Target, a DUF732 domain-containing protein from Xylanimonas cellulosilytica: MAVAAVLVLLTACSDDHAEFIERARASLDEGGNQNVSSMSDDDLADIGTAICLIATTEDPGLFQEAVDRAAIYHEQIGSQDDWDRLLVIAHETLCPEADPG

Starting nanobody, numbered sequentially along its chain: QVQLQESGGGLVQAGGSLRLSCAASGYTFSSYYMGWYRQAPGKEREFVAAIGTRGRTVYADSVKGRFTISRDNAKNTVYLQMNSLKPEDTAVYYCAAFSLRWPTAPYWGQGTQVTVSS

Predicted starting complex, target first:
């Protein structure tokens, strides 16, 4: 009972990124990105989270951590065009009120 | 490409104030997050403050309430007003420009020395 309720809550939190993950993967696949096959759903979710934290947080530790993560994932994605599309998708699905920069 | 030039550093007594400026050259200043970092002797470079394209600010806990970052997009300049200075604020202060489109390659200035004597 309690374990099942916790699993449902964790799944619900993951669903906050479900649209981002679906659209990110589709965008990367359509662009022929050869690095996407090595990226888990958690990796993609982390990309969306980092992009939006940079744009929205006032916490200096979270800001710097998000910048560091974005730099790592930007290099892993490898294509600037793909990265630019991920920024748009993150803004649309995760942080529509943020300044997309 | 973006070039950054800091100015306004110097020697000041504890409790005093300084205003740092960073003049940027390049066509896209208004689309960059601007920031200040500092590096004290023997320490790693640390974050001080940042200001977003629409003026949202972030401050390190150690400077919050004493330092104010601001930007003037018409002059392509970012400022750091430093009040109530302490000897531990002694460092080389670097201006930085950062873009979400290019998070791996921030632009850096050459730095300006701030020395706070007790």
């Amino acid at each position: 009972m309690a374990v099942a309720a916790v699993l449902v809550l964790l799944t619900a939190c993951s669903d906050d990124h479900a649209e981002f993950i679906e659209r990110a993967r589709a965008s990367l696949d359509e662009g022929g990105n050869q690095n996407v096959s090595s990226m888990s759903d958690d990796d993609l979710a982390d990309i969306g989270t980092a992009i939006c934290l940079i744009a929205t947080t006032e916490d200096p530790g979270l800001f710097q951590e998000a910048v560091d993560r974005a730099a790592i994932y930007h290099e892993q994605i490898g294509s600037q065009d793909d990265w630019d599309r991920l920024l748009v998708i993150a803004h649309e699905t995760l942080c529509p009120e943020a300044d997309p920069g | 490409q973006v070039q950054l030039q800091e100015s306004g550093g110097g020697l000041v007594q504890a409790g005093g104030s300084l205003r740092l400026s960073c003049a940027a050259s390049g066509y896209t200043f208004s689309s960059y997050y601007m920031g200040w970092y500092r590096q004290a002797p023997g320490k790693e470079r640390e974050f001080v403050a940042a200001i977003g394209t629409r003026g949202r600010t972030v401050y390190a806990d150690s400077v919050k309430g004493r330092f104010t970052i601001s930007r003037d997009n018409a002059k392509n300049t970012v400022y750091l007003q430093m009040n109530s200075l302490k000897p531990e604020d002694t460092a080389v202060y670097y201006c930085a420009a950062f873009s979400l489109r290019w998070p791996t390659a921030p632009y850096w200035g050459q730095g300006t020395q701030v020395t706070v004597s007790s």

All structures and binding effects here are computed rather than measured, so they may be mistaken.

## Design 1: T53P and R101W

With T53P in CDR2 and R101W in CDR3, the nanobody greatly underperforms the starting design, our first reference, in silico. Binder T53 hydrogen-bonds to target D99, while binder R101 forms a salt bridge with target D84 and a backbone hydrogen bond to target Q80. Proline has no hydrogen-bond donor and tryptophan no charge, so either could be costly. The variant cannot be placed reliably on the target.

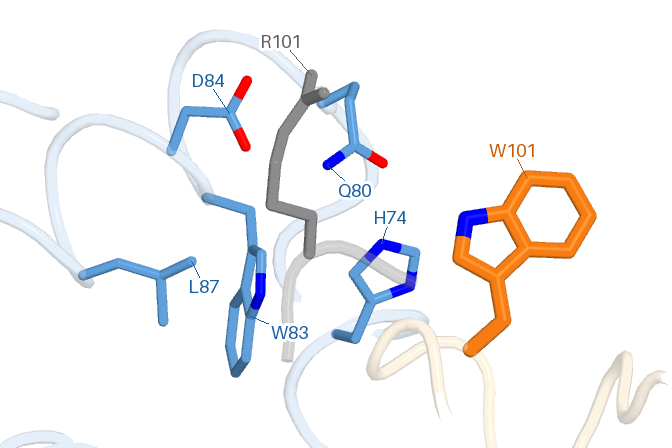
R101W overlaid on the reference pose near target Q80, W83 and D84, with the old side chain gray, the new one orange and target residues blue. In every panel, a dashed line is a polar contact in that particular model; some don't hold up in repeat predictions, and the text doesn't count them.

## Design 2: A50T and R101P

The predicted effect of A50T with R101P is strongly negative. In the reference, A50 in CDR2 rests against the ring of target F63, where threonine would add a branched, polar group. Proline at 101 removes the charge that pairs with target D84 and restricts the CDR3 backbone. No dependable binding mode emerges, and the two effects cannot be separated.

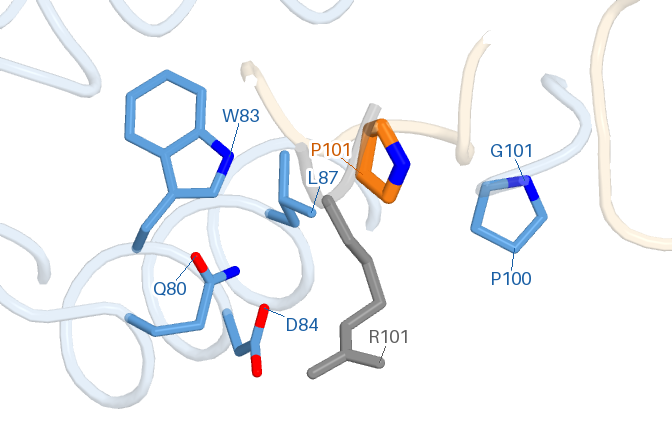
R101P overlaid on the reference pose near target Q80, W83 and D84.

## Design 3: Y33D and L100Q

Y33D and L100Q together underperform by a wide margin in silico, leaving the binder's placement uncertain. Y33 in CDR1 and L100 in CDR3 both lie against target I54. The leucine also reaches target L87 and hydrogen-bonds through its backbone to target W83. Aspartate and glutamine are probably too polar to cover this hydrophobic patch, though neither is tested alone.

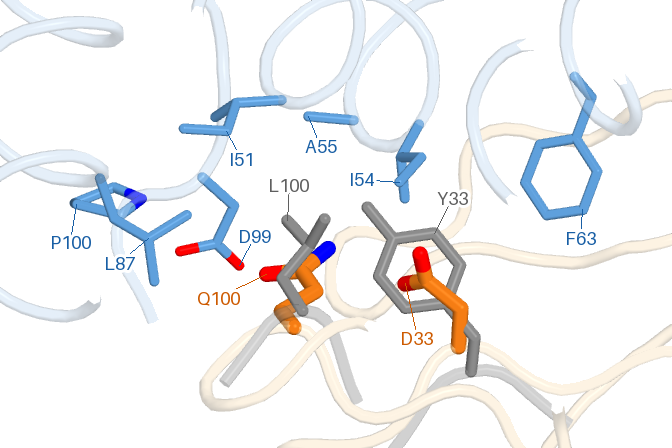
Y33D and L100Q with target I54, F63 and L87.

## Design 4: P106R

P106R in CDR3 has a positive predicted effect. The proline makes no lasting contact with the target, and the arginine only grazes target V67. Elsewhere, framework F47 gains a contact with target Q64. These small changes hardly explain the result, although freeing the loop backbone or adding positive charge near an acidic target might help. This design becomes the reference.

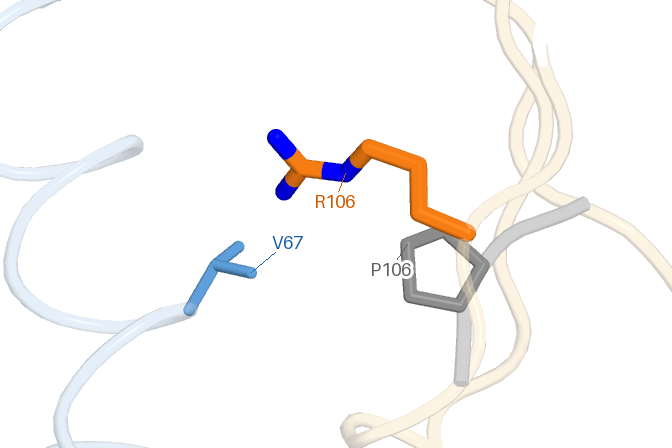
P106R beside target V67.

## Design 5: T53R

T53R performs about the same as the reference in silico. Both residues hydrogen-bond to target D99 through the binder backbone, so that bond survives the swap. Arginine adds contact with target D99 and P100 without forming a salt bridge, while binder F98 loses touch with target F63. The gain and loss may cancel, and T53 stays.

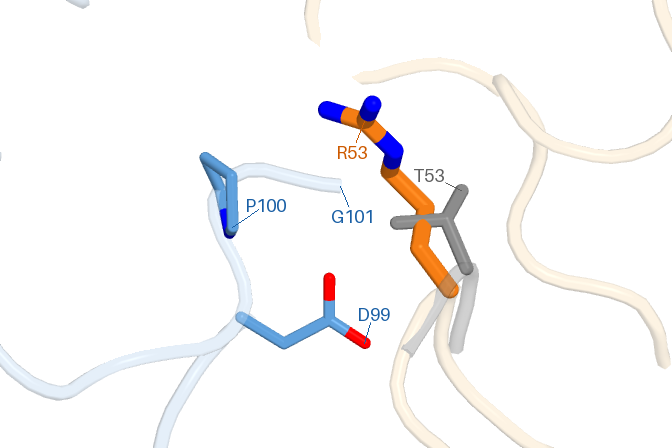
T53R next to target D99, P100 and G101.

## Design 6: R56K and T104S

The combination of R56K in CDR2 and T104S in CDR3 outperforms the reference in silico. Lysine keeps the arginine's contact with target T56 but gives up its hydrogen bonds to the backbone of target A55 and T56. At 104, threonine touches only target A71, whereas serine also meets target H74 and E75 and hydrogen-bonds to both. Shedding a methyl group may let the hydroxyl approach that helix more closely, but neither mutation is isolated. Both enter the new reference.

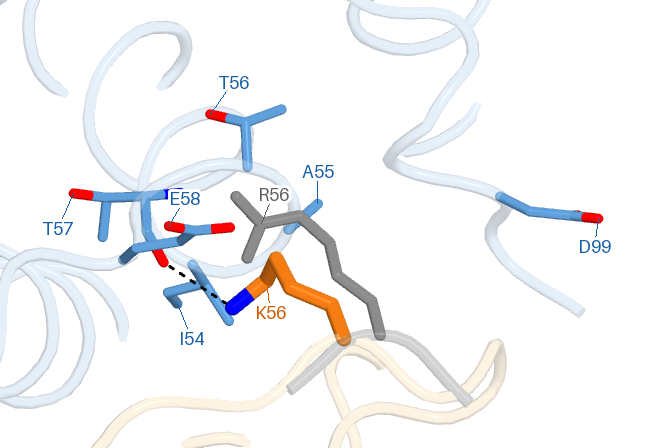
R56K beside target A55, T56 and T57.

## Design 7: L100I and W102S

For L100I with W102S, both in CDR3, the predicted effect is large and negative. Isoleucine still contacts target I54 and L87, but the backbone hydrogen bond from position 100 to target W83 disappears. Binder W102 lies against target Q80, while the much smaller serine just brushes target H74. Either loss could loosen the loop's hold.

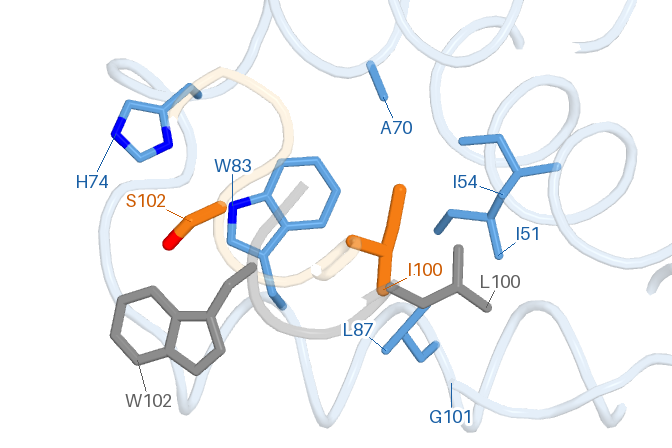
L100I and W102S among target I54, H74, W83 and L87.

## Design 8: L100I

On its own, L100I falls far short of the reference in silico, and the complex no longer has a well-defined arrangement. Isoleucine matches leucine in size and hydrophobicity but branches closer to the backbone. That shape may prevent the residue from fitting against target I54 and L87 while keeping its backbone bond to target W83.

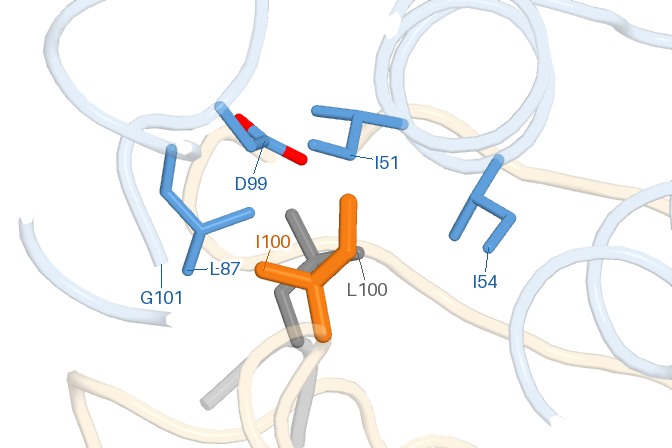
L100I near target I51, I54 and L87.

## Design 9: A50S and L100I

Pairing A50S with L100I gives a strongly negative predicted effect, again without a reliable placement. Serine adds a hydroxyl where binder A50 meets target F63. Since L100I alone already causes a large drop, this design shows only that the serine does not rescue it.

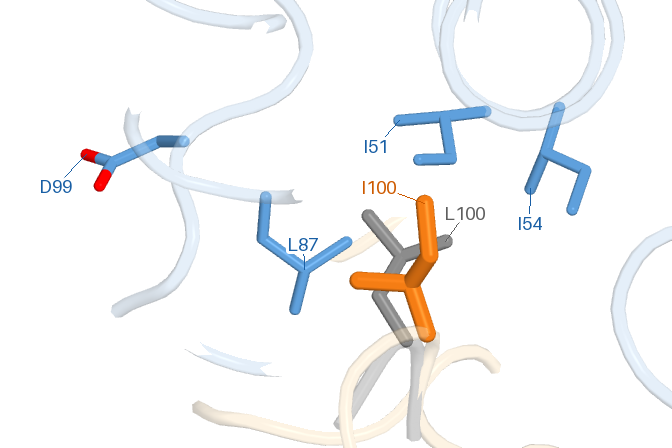
L100I overlaid on the reference pose near target I51, I54 and L87.

## Design 10: R54N

R54N in CDR2 leaves the predicted outcome essentially unchanged. Binder R54 forms a salt bridge with target D99 in the starting design, but in the current reference it only skims target P96 and E97. Asparagine rests against target D99 instead, and binder Y33 picks up target F63. Positive charge seems dispensable at this spot beside the target's terminal loop. The reference keeps R54.

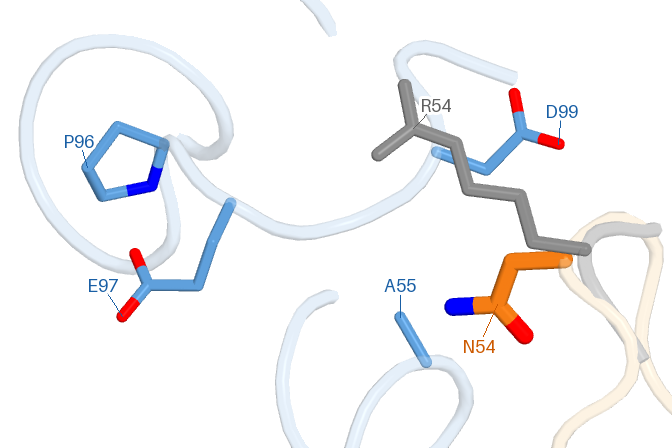
R54N near target P96, E97 and D99.

## Design 11: W102S

W102S by itself markedly underperforms in silico. The broad tryptophan ring that covers target Q80 gives way to a serine that scarcely reaches target H74. Binder Y33 gains a contact with target F63 and framework Y37 a hydrogen bond to target Q64, but these apparently do not make up for the lost packing in this sequence.

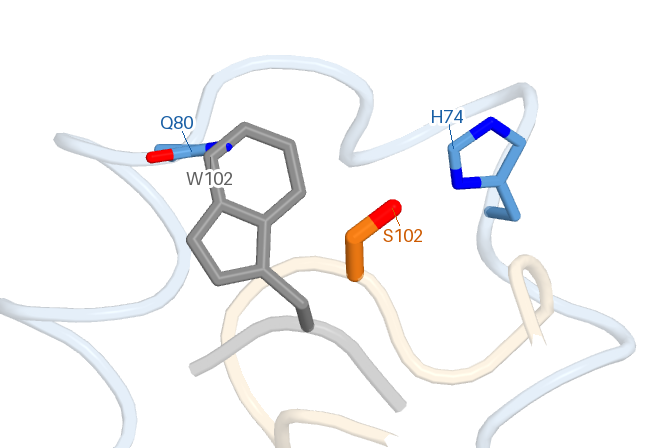
W102S with target H74 and Q80.

## Design 12: A50S

Alone, A50S has a large negative predicted effect, and the binder's position becomes uncertain. The only chemical difference is a hydroxyl on the methyl group that touches target F63. Holding a polar group so close to the backbone, beside an aromatic ring, may bury it without a hydrogen-bond partner.

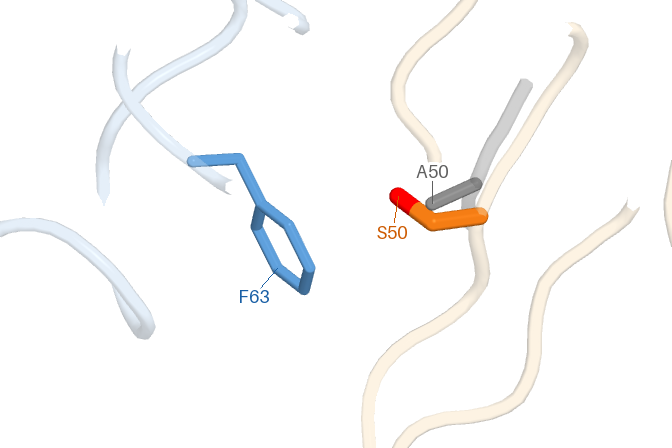
A50S beside target F63.

## Design 13: R101Q

R101Q underperforms the reference severely in silico, with no trustworthy model of the complex. Glutamine is polar and could in principle keep the backbone bond to target Q80, but it is shorter than arginine and cannot form the salt bridge with target D84. This single mutation suggests that arginine's charge, reach or both matter, which also fits the designs with tryptophan and proline here.

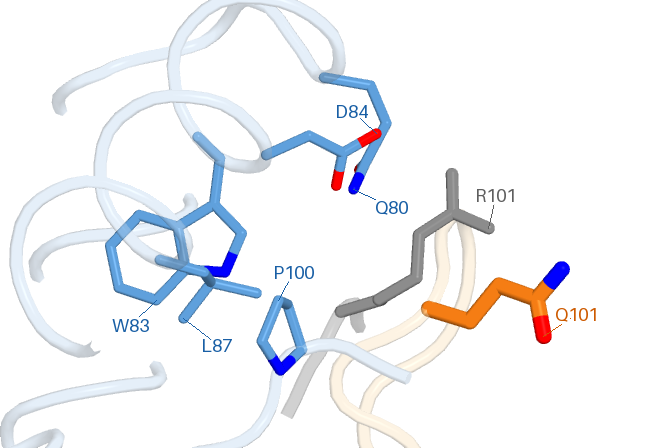
R101Q overlaid on the reference pose near target Q80, W83 and D84.

## Design 14: Y59L and P103S

The predicted effect is sharply negative for Y59L with P103S, and no clear binding mode remains. Y59 in CDR2 has only a glancing contact with target P60, whereas P103 in CDR3 nestles among target A70, A71, H74 and W83. Serine would give up both the nonpolar ring and its rigidity. That makes P103S the likelier cause, although the pair does not prove it.

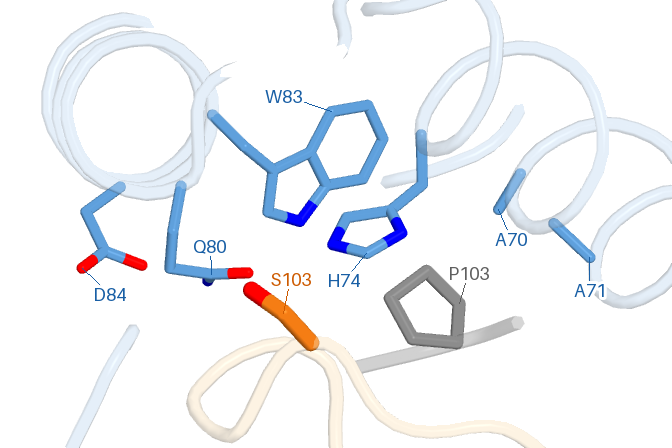
P103S overlaid on the reference pose near target A70, A71, H74 and W83.

## Design 15: A50E and W102S

A50E with W102S outperforms the reference in silico. Glutamate keeps position 50 in contact with target F63, while S102 again trades the contact with target Q80 for a faint one with target H74. Binder K56 now also meets target T57, and binder L100 reaches target A98.

Because W102S alone does far worse on the same reference, A50E accounts for the difference between those two variants. Its methylene groups may lie against the target's ring while holding the polar end farther out than serine or threonine can. The contacts do not fully explain the reversal, and A50E is not tested with W102 in place. Both mutations pass into the new reference.

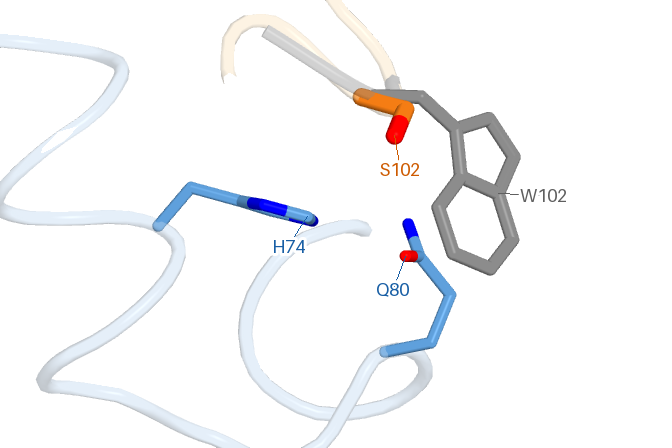
W102S near target H74 and Q80.

## Design 16: E50S and L100I

Introducing E50S and L100I makes the design underperform heavily in silico, with no settled placement. Binder E50 lies against target F63, and binder L100 spans target I54, L87 and A98 while bonding to W83 through its backbone. Serine at 50 and isoleucine at 100 are each damaging alone on the previous reference, and they probably disturb the same patches here.

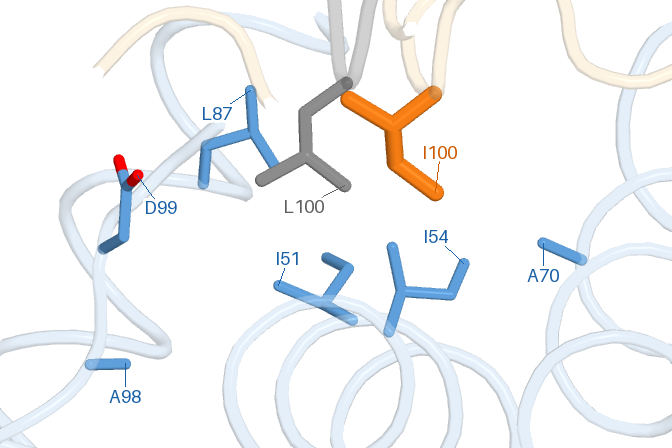
L100I near target I54, L87 and A98.

## Design 17: R101K and P103Y

R101K with P103Y has a strongly negative predicted effect, and the complex cannot be modelled with confidence. In this reference, binder R101 pairs with target D84, leans on target L87 and makes backbone hydrogen bonds to target H74 and Q80. Lysine keeps the charge but lacks the flat guanidinium group. Tyrosine may be too bulky for the proline's niche among target A70, A71, H74 and W83. With both changed, it remains open whether lysine alone would serve.

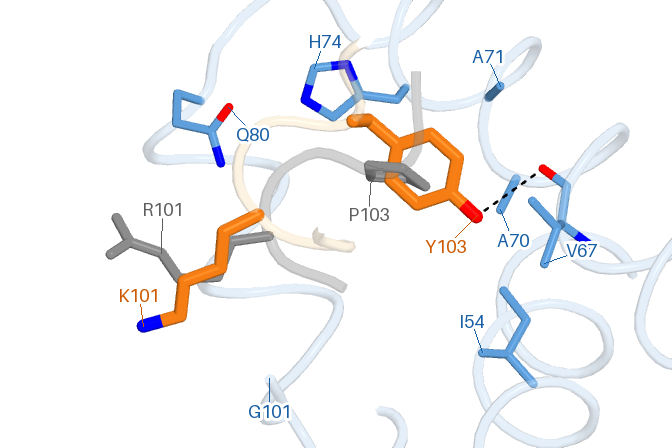
R101K and P103Y among target A70, A71, H74 and Q80.

## What the predictions favor

The best design is design 15, which carries A50E, R56K, W102S, S104 from T104S, and P106R. It far outperforms the starting nanobody in silico, and its interface is predicted with confidence.

Final sequence: QVQLQESGGGLVQAGGSLRLSCAASGYTFSSYYMGWYRQAPGKEREFVAEIGTRGKTVYADSVKGRFTISRDNAKNTVYLQMNSLKPEDTAVYYCAAFSLRSPSARYWGQGTQVTVSS

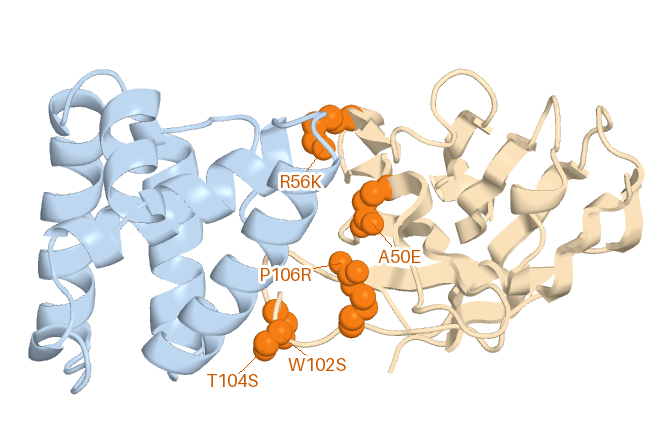
The final complex, with the target pale blue, the binder pale orange and the side chains that differ from the start as orange spheres.

The predictions favor nonpolar cover for the target's hydrophobic surface. Binder Y33, F98 and L100 gather around target I54, while binder Y33, F47, E50, V58 and F98 surround target F63. Position 50 accommodates alanine or, alongside S102, glutamate, but serine fares poorly.

CDR3 appears the most demanding part. It favors leucine at 100, arginine at 101 opposite target D84, and probably compact proline at 103 against target W83. Serine at 104, hydrogen-bonded to target H74, arrives in a favorable pair with lysine at 56, which lies along target A55 to T57. Arginine is preferred to proline at 106, and binder positions 53 and 54 tolerate the single swaps tried.

The changes to avoid are isoleucine at 100, loss of the charge at 101, serine at 50 and probably polar replacements facing target I54. Shrinking binder W102 to serine is favored only in the company of E50.